# Fitting a nanobody to a high-potential iron-sulfur protein

How does a binder grip a surface where oily side chains lie beside charged groups and exposed backbone? Burying the oily parts is favorable, but any polar group that loses its water needs a new partner. That is the problem at this site on a bacterial high-potential iron-sulfur protein. All structures and binding effects here are computed, not measured.

The target: MSNLNRRTFFKISAGTIIGVTAGSISLSALAAEQLKLDDPLAAAMRYSHKSEIADQNCNNCSLVQGEAGPEWRPCAIFPGKLVASEGWCAAWAKKAA

The starting nanobody: EVQLVESGGGLVKPGGSLRLSCAASGFTDSIDFMAWFRQAPGKEREFVSAIILGVVTLYADSVKGRFTISRDNAKNSLYLQMNSLRAEDTAVYYCAAEEEAPGPLREAEYWDYWGQGTLVTVSS

The two are predicted to dock like this:
Amino acid sequence: MSNLNRRTFFKISAGTIIGVTAGSISLSALAAEQLKLDDPLAAAMRYSHKSEIADQNCNNCSLVQGEAGPEWRPCAIFPGKLVASEGWCAAWAKKAA
Amino acid sequence: EVQLVESGGGLVKPGGSLRLSCAASGFTDSIDFMAWFRQAPGKEREFVSAIILGVVTLYADSVKGRFTISRDNAKNSLYLQMNSLRAEDTAVYYCAAEEEAPGPLREAEYWDYWGQGTLVTVSS
């Protein structure tokens, strides 16, 4: 009759996160930040938020992590950071089929 | 003059281990990128492993979990520890270096400095 199950599901997700951080005042250490162009490793790797190389970007790179779709995704060589899906860096490698 | 000198190659049985070394000299600036490539008879030179800024490591899928790249920044020396060697690992192994990354690091054509190679033979 009602959509109670869908509403309950969404509210439970919001509540559980608070319990995990109750023992620590450390802010956002668990949240990944978007990689900055001035990050020393990003600069060394010539990282760009928008690839200038046809058919090469983070979406089709073997090092990208997380699910496809989001504009910002984790990357194995930039721990704790998110790379732009349309970005590129010198470590780029074609994702295996 | 810039030099990369590999050593440590040899004959080893399948399942064995070898450690390759590469001594770099003659660079006027820090060497931010170092890598191992290999070339089996009749094949193109292929990427094995790289280390960037002495911190970030990359591996070809065929060697992950068996090979470990490392670097001694004070000596500008590069190492490749090869464990669980297989017949398909037989190749001449080359050390490569680069001060800046001009393009995709896994492609041999984008590396300017190369050693002469050291032969690794994995055979019964």
């Amino acid at each position: 009759m009602s959509n109670l199950n869908r509403r309950t599901f969404f509210k439970i997700s919001a509540g559980t996160i608070i319990g995990v951080t109750a023992g620590s005042i450390s802010l956002s250490a668990l949240a990944a930040e978007q990689l900055k162009l001035d990050d020393p490793l990003a600069a060394a790797m010539r990282y760009s938020h928008k690839s200038e190389i046809a058919d090469q970007n983070c979406n089709n790179c073997s090092l990208v992590q997380g699910e496809a779709g989001p504009e910002w995704r984790p990357c194995a060589i930039f721990p704790g950071k998110l790379v732009a899906s349309e970005g590129w860096c010198a470590a780029w490698a074609k994702k295996a089929a | 003059e810039v030099q990369l000198v590999e050593s440590g190659g040899g004959l080893v049985k399948p399942g064995g281990s070898l450690r390759l070394s590469c001594a770099a000299s003659g660079f006027t600036d820090s060497i931010d990128f170092m890598a191992w490539f290999r070339q089996a008879p009749g094949k193109e030179r292929e990427f094995v492993s790289a280390i960037i800024l002495g911190v970030v490591t990359l591996y070809a899928d065929s060697v992950k979990g068996r090979f470990t790249i490392s670097r001694d920044n004070a000596k500008n020396s590069l190492y490749l520890q090869m464990n669980s060697l297989r017949a398909e690992d037989t190749a001449v192994y080359y050390c490569a270096a680069e001060e800046e990354a001009p393009g995709p690091l896994r492609e041999a054509e984008y590396w300017d400095y190369w050693g002469q190679g050291t032969l690794v033979t994995v055979s019964s």

Numbering runs sequentially along each chain, without an antibody scheme. At the start, the binder's F33 in CDR1 and I52, L53 and V56 in CDR2 cover the target's helical residues L41, A44 and M45. Binder L58 and the CDR3 loop lie against the target's loops. Each round mutates the template, meaning the best design so far.

## The binding loops and their margins

Round 1 makes L58Y and G103I, and this binder should hold the target less avidly than the template. Binder L58 rests on target L63 and A91, while G103 grazes target W88 and A90. The mutant cannot be placed reliably, so crowding by either larger side chain is only a guess.

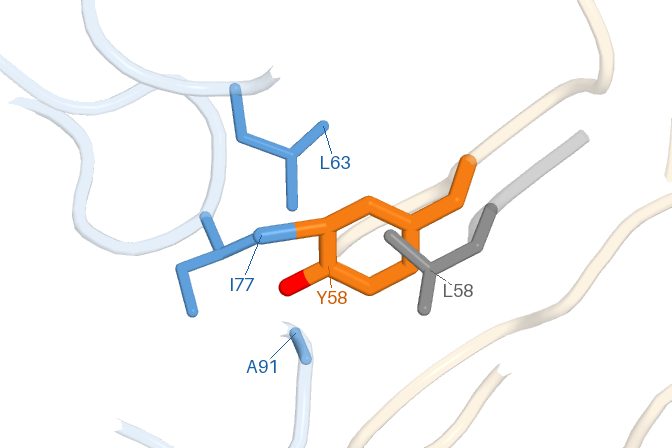
L58Y near target L63, I77 and A91, with the old side chain in gray, the new one in orange and target residues in blue. Throughout, dashed lines are the polar contacts of just the one model drawn; the text counts only contacts that most of the models share.

In round 2, T28A with P102W appears beneficial to predicted binding, and both enter the template. Binder position 28 has no lasting target contact either way, and W102 gives up proline's faint touch on target R46. Binder F33 also leaves target M45, and binder L58 leaves target L63. These contacts do not explain the gain.

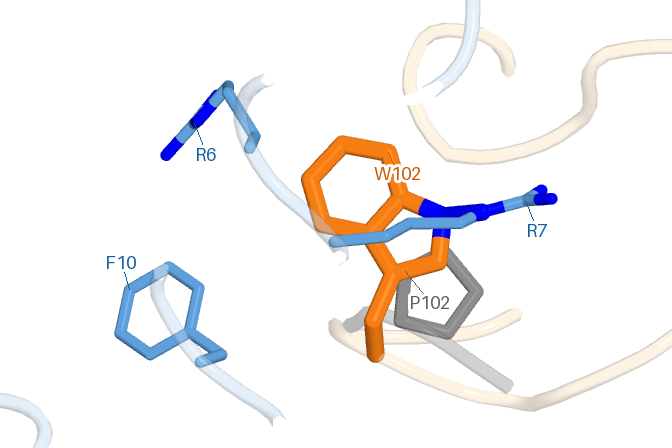
P102W with target R6, R7 and F10, the old binder superimposed on the new pose.

With E109Y and Y110D in place in round 3, the binder is predicted to match the template, which stays as it is. Neither CDR3 position engages the target steadily before or after, which may be why relocating a charge and a ring matters so little.

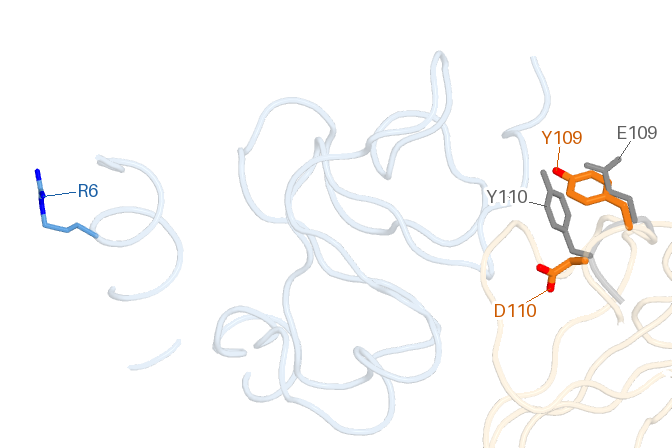
E109Y and Y110D with target R6.

## Around the target's helical patch

Round 4 tries F33Y, which should bind about as avidly as the template and is not kept. Both rings rest on target A44, and the tyrosine hydroxyl adds a hydrogen bond to that residue's backbone. The bond may merely repay the cost of taking both partners out of water.

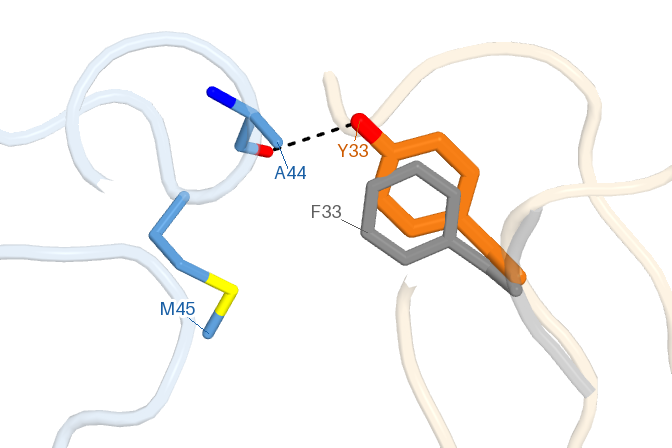
F33Y beside target A44 and M45.

Round 5 pairs M34L with E98I, a combination predicted to benefit binding, and both are carried forward. Neither binder position has a steady target contact in either form. Better internal packing or loop shape could be responsible, but the contacts offer no explanation, and neither mutation can be credited alone.

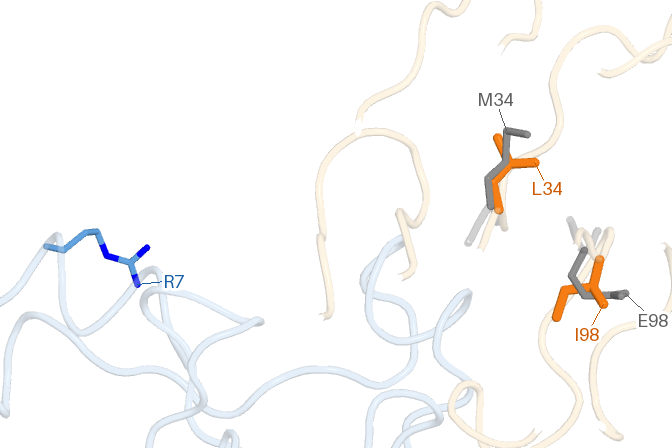
M34L and E98I with target R7.

Given L53M in round 6, the binder is expected to match the template, so leucine stays. Leucine lies against target L41 and A44, whereas methionine keeps only L41. A hydrophobic side chain covering L41 may be enough here.

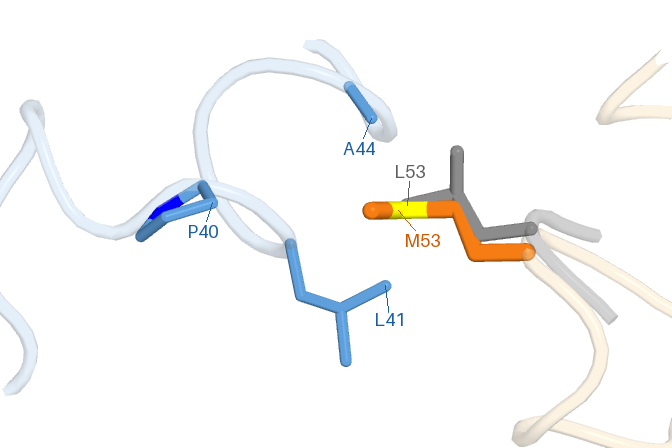
L53M beside target P40, L41 and A44.

## Along the target's loops

The round 7 binder, with L58V and G103L, should bind far less avidly than the template. Binder L58 normally meets target A91, and G103 skims target W88 and A90, but the mutant has no dependable pose. As in round 1, the cause could be losing the leucine, replacing a glycine that lets the loop turn tightly, or both.

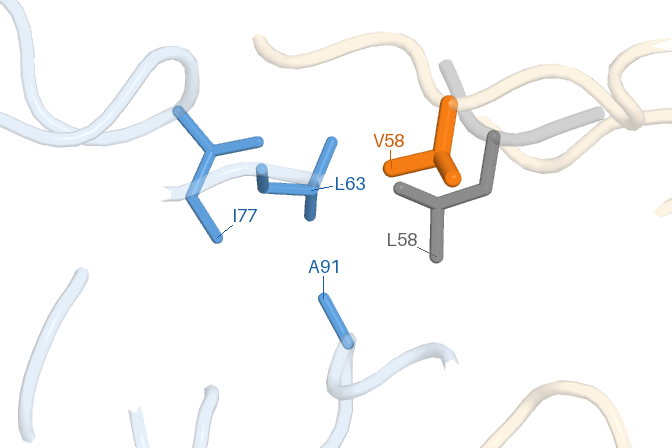
L58V with target L63, I77 and A91.

In round 8, L105V appears detrimental to modelled binding. Valine keeps leucine's contacts with target M45 and A90, including the main-chain hydrogen bond to A90. The partners alone do not explain the loss, though a shorter side chain may fill the space less snugly.

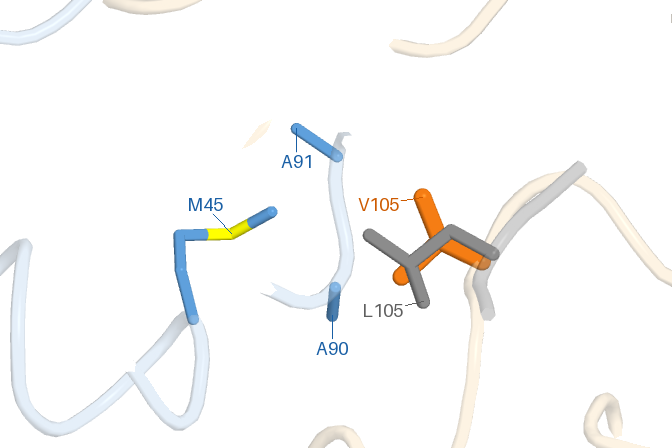
L105V beside target M45, A90 and A91.

With A108D in round 9, the binder is predicted to perform like the template, and the mutation is set aside. Neither side chain holds a target contact, so the new charge probably remains in water.

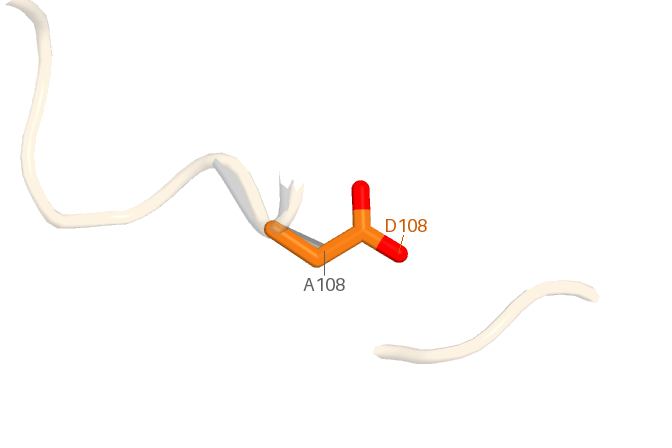
A108D, with the old binder superimposed on the new pose and no target residue near enough to draw.

## Across the hydrophobic face

Round 10 combines V56W and P104Y, and the binder should hold the target far less avidly than the template. Binder V56 nestles against target L41 and I77, and P104 against target W88. No trustworthy pose emerges for the mutant, suggesting that at least one site cannot accommodate a large aromatic ring.

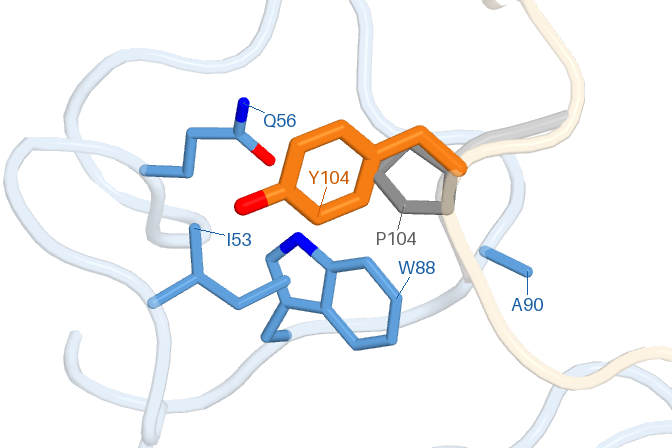
P104Y with target I53, Q56, W88 and A90, the variant superimposed on the earlier design's pose.

In round 11, F33I with R106K is predicted to be strongly detrimental. Isoleucine only brushes target A44, where the phenylalanine ring sits firmly. In the current template, binder R106 hydrogen-bonds to the backbone of target A91 and W92; lysine loses those bonds but still lies against target A93. Either loss could contribute.

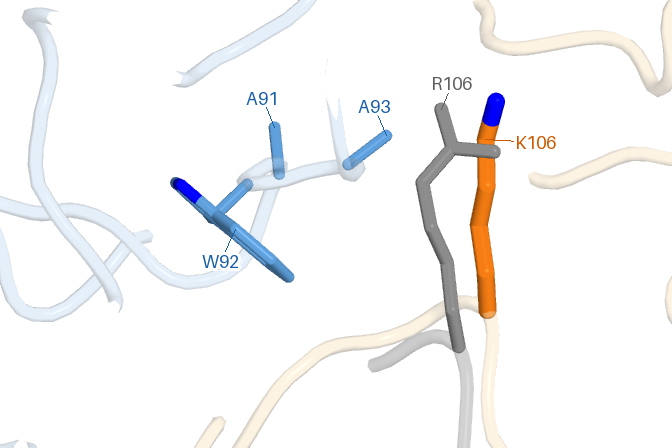
R106K beside target A91, W92 and A93.

With I52W in place in round 12, the binder is expected to underperform the template by a wide margin. Tryptophan keeps isoleucine's contact with target M45 and reaches target A91, but the pose shifts. Binder L58 regains target L63, while binder F33 loses target A44, L105 loses target M45, and R106 loses its bond to target W92. The bulky ring seems to pry other parts of the interface apart.

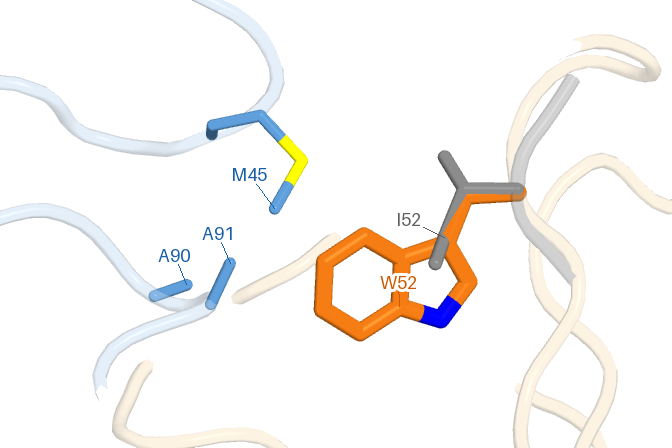
I52W with target M45, A90 and A91, the old binder superimposed on the new pose.

## CDR3 and the neighboring loops

Round 13 makes P104L and L105M, giving a binder that should bind less avidly than the template. Both positions keep their old partners, with L104 adding target W92 and M105 adding target A91, but binder R106 loses its bond to the W92 backbone. The extra packing may not make up for that bond or for proline's rigidity.

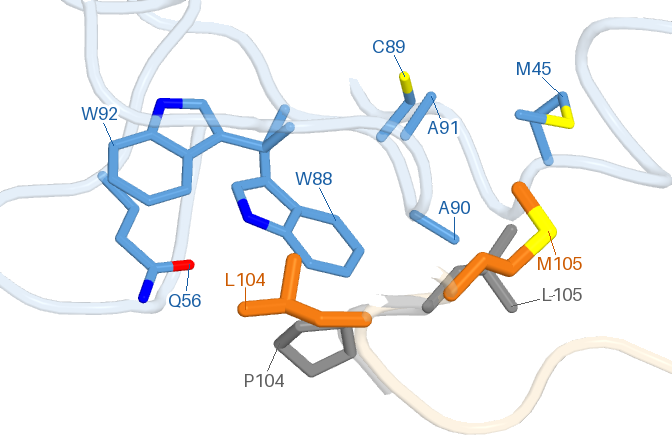
P104L and L105M among target residues including M45, W88, A90, A91 and W92.

In round 14, W102R appears beneficial to computed binding and joins the template. Tryptophan has no steady partner, whereas arginine lightly touches target R46, and binder R106 loses its bond to target W92. A brush between like charges hardly explains the gain. Arginine may simply suit a water-exposed position better.

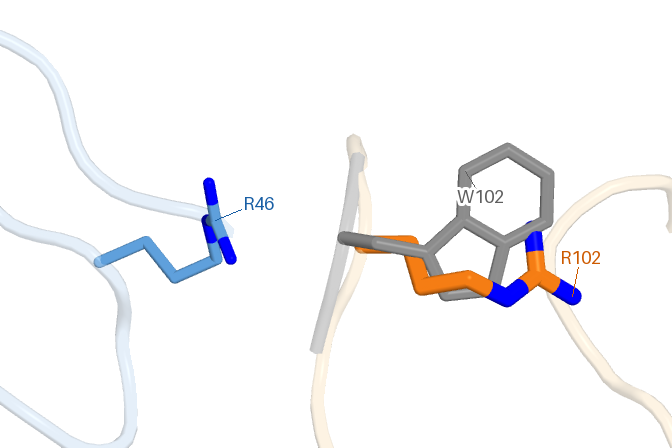
W102R near target R46.

Carrying V56D and G103F in round 15, the binder is predicted to fall far short of the template. The template's V56 meets target L41 and I77, and its G103 passes close to target W88 and A90; the mutant's placement is uncertain. Burying a charge against oily residues and replacing glycine with a ring are both plausible costs, and this round cannot separate them.

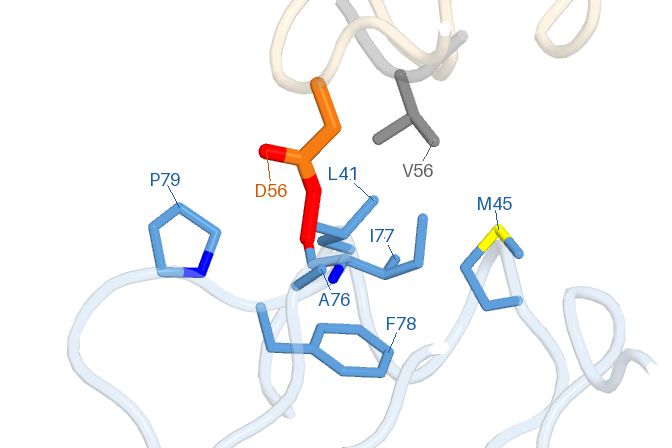
V56D among target residues including L41, M45, I77 and F78.

The round 16 binder, with F33S and E107H, should bind far less avidly than the template. Serine loses the ring's contact with target A44, and histidine loses glutamate's glancing contact with target Q56. Together with rounds 4 and 11, this suggests that binder position 33 wants an aromatic ring, although the ring is never removed on its own.

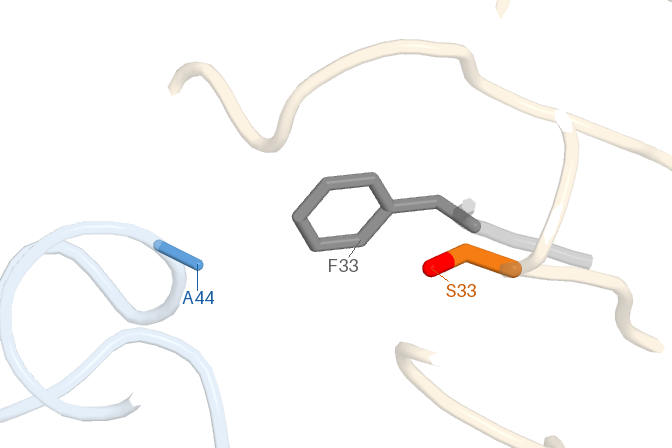
F33S near target A44.

In round 17, P104F appears strongly detrimental to predicted binding. Phenylalanine retains proline's contact with target W88 and also reaches target I53 and Q56, so lost partners are not the explanation. Proline's compact, rigid ring may set the loop's shape, an inference that also fits the paired tyrosine and leucine variants.

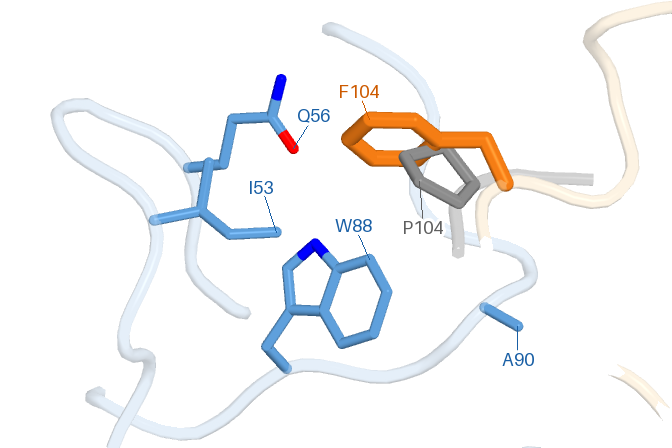
P104F with target I53, Q56, W88 and A90.

With R106K alone in round 18, the binder is expected to underperform the template. Lysine still rests on target A93 but lacks arginine's hydrogen bond to the backbone of target A91. Since the charge is unchanged, arginine's reach and bonding geometry seem to matter. The larger drop in round 11 hints that F33I carries its own cost, though the templates differ.

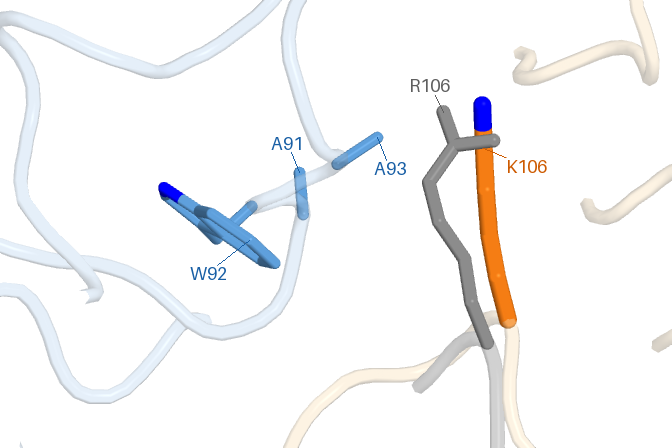
R106K with target A91, W92 and A93.

## What this surface wants

The best design is the round 14 template, which carries T28A, M34L, E98I and, by way of tryptophan, P102R. It is predicted to bind far better than the starting nanobody, with moderate confidence in the modelled interface.

Its sequence: EVQLVESGGGLVKPGGSLRLSCAASGFADSIDFLAWFRQAPGKEREFVSAIILGVVTLYADSVKGRFTISRDNAKNSLYLQMNSLRAEDTAVYYCAAIEEARGPLREAEYWDYWGQGTLVTVSS

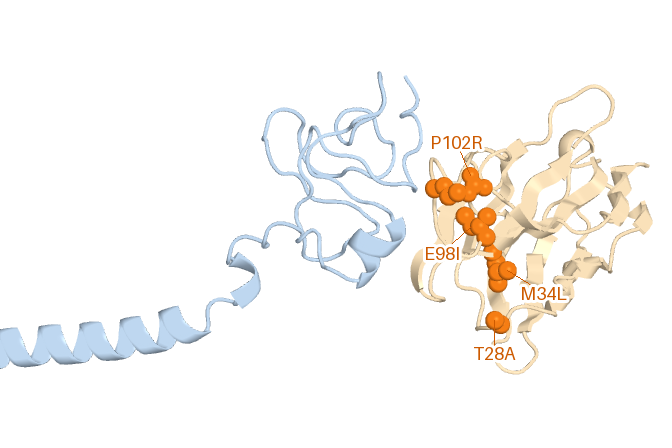
The final complex, with the target in pale blue, the binder in pale orange and side chains that differ from the start as orange spheres.

Over the helical patch, the predictions favor an aromatic ring at binder position 33 against target A44, isoleucine at 52 against target M45, and leucine or methionine at 53 against target L41. Binder V56 on target L41 and I77, L58 on target A91, and G103 also look worth keeping, although they are only ever mutated in pairs.

Along the target's loops, the predictions favor a compact proline at binder position 104 on target W88, leucine at 105 on target M45 and A90, and arginine at 106 bonding to the backbone of target A91. They argue against large rings at binder positions 52 and 104, a shorter side chain at 105, and lysine at 106. Extra contacts alone are no sign of improvement: the predicted gains all come from positions with little or no target contact, while the central side chains stay as they are.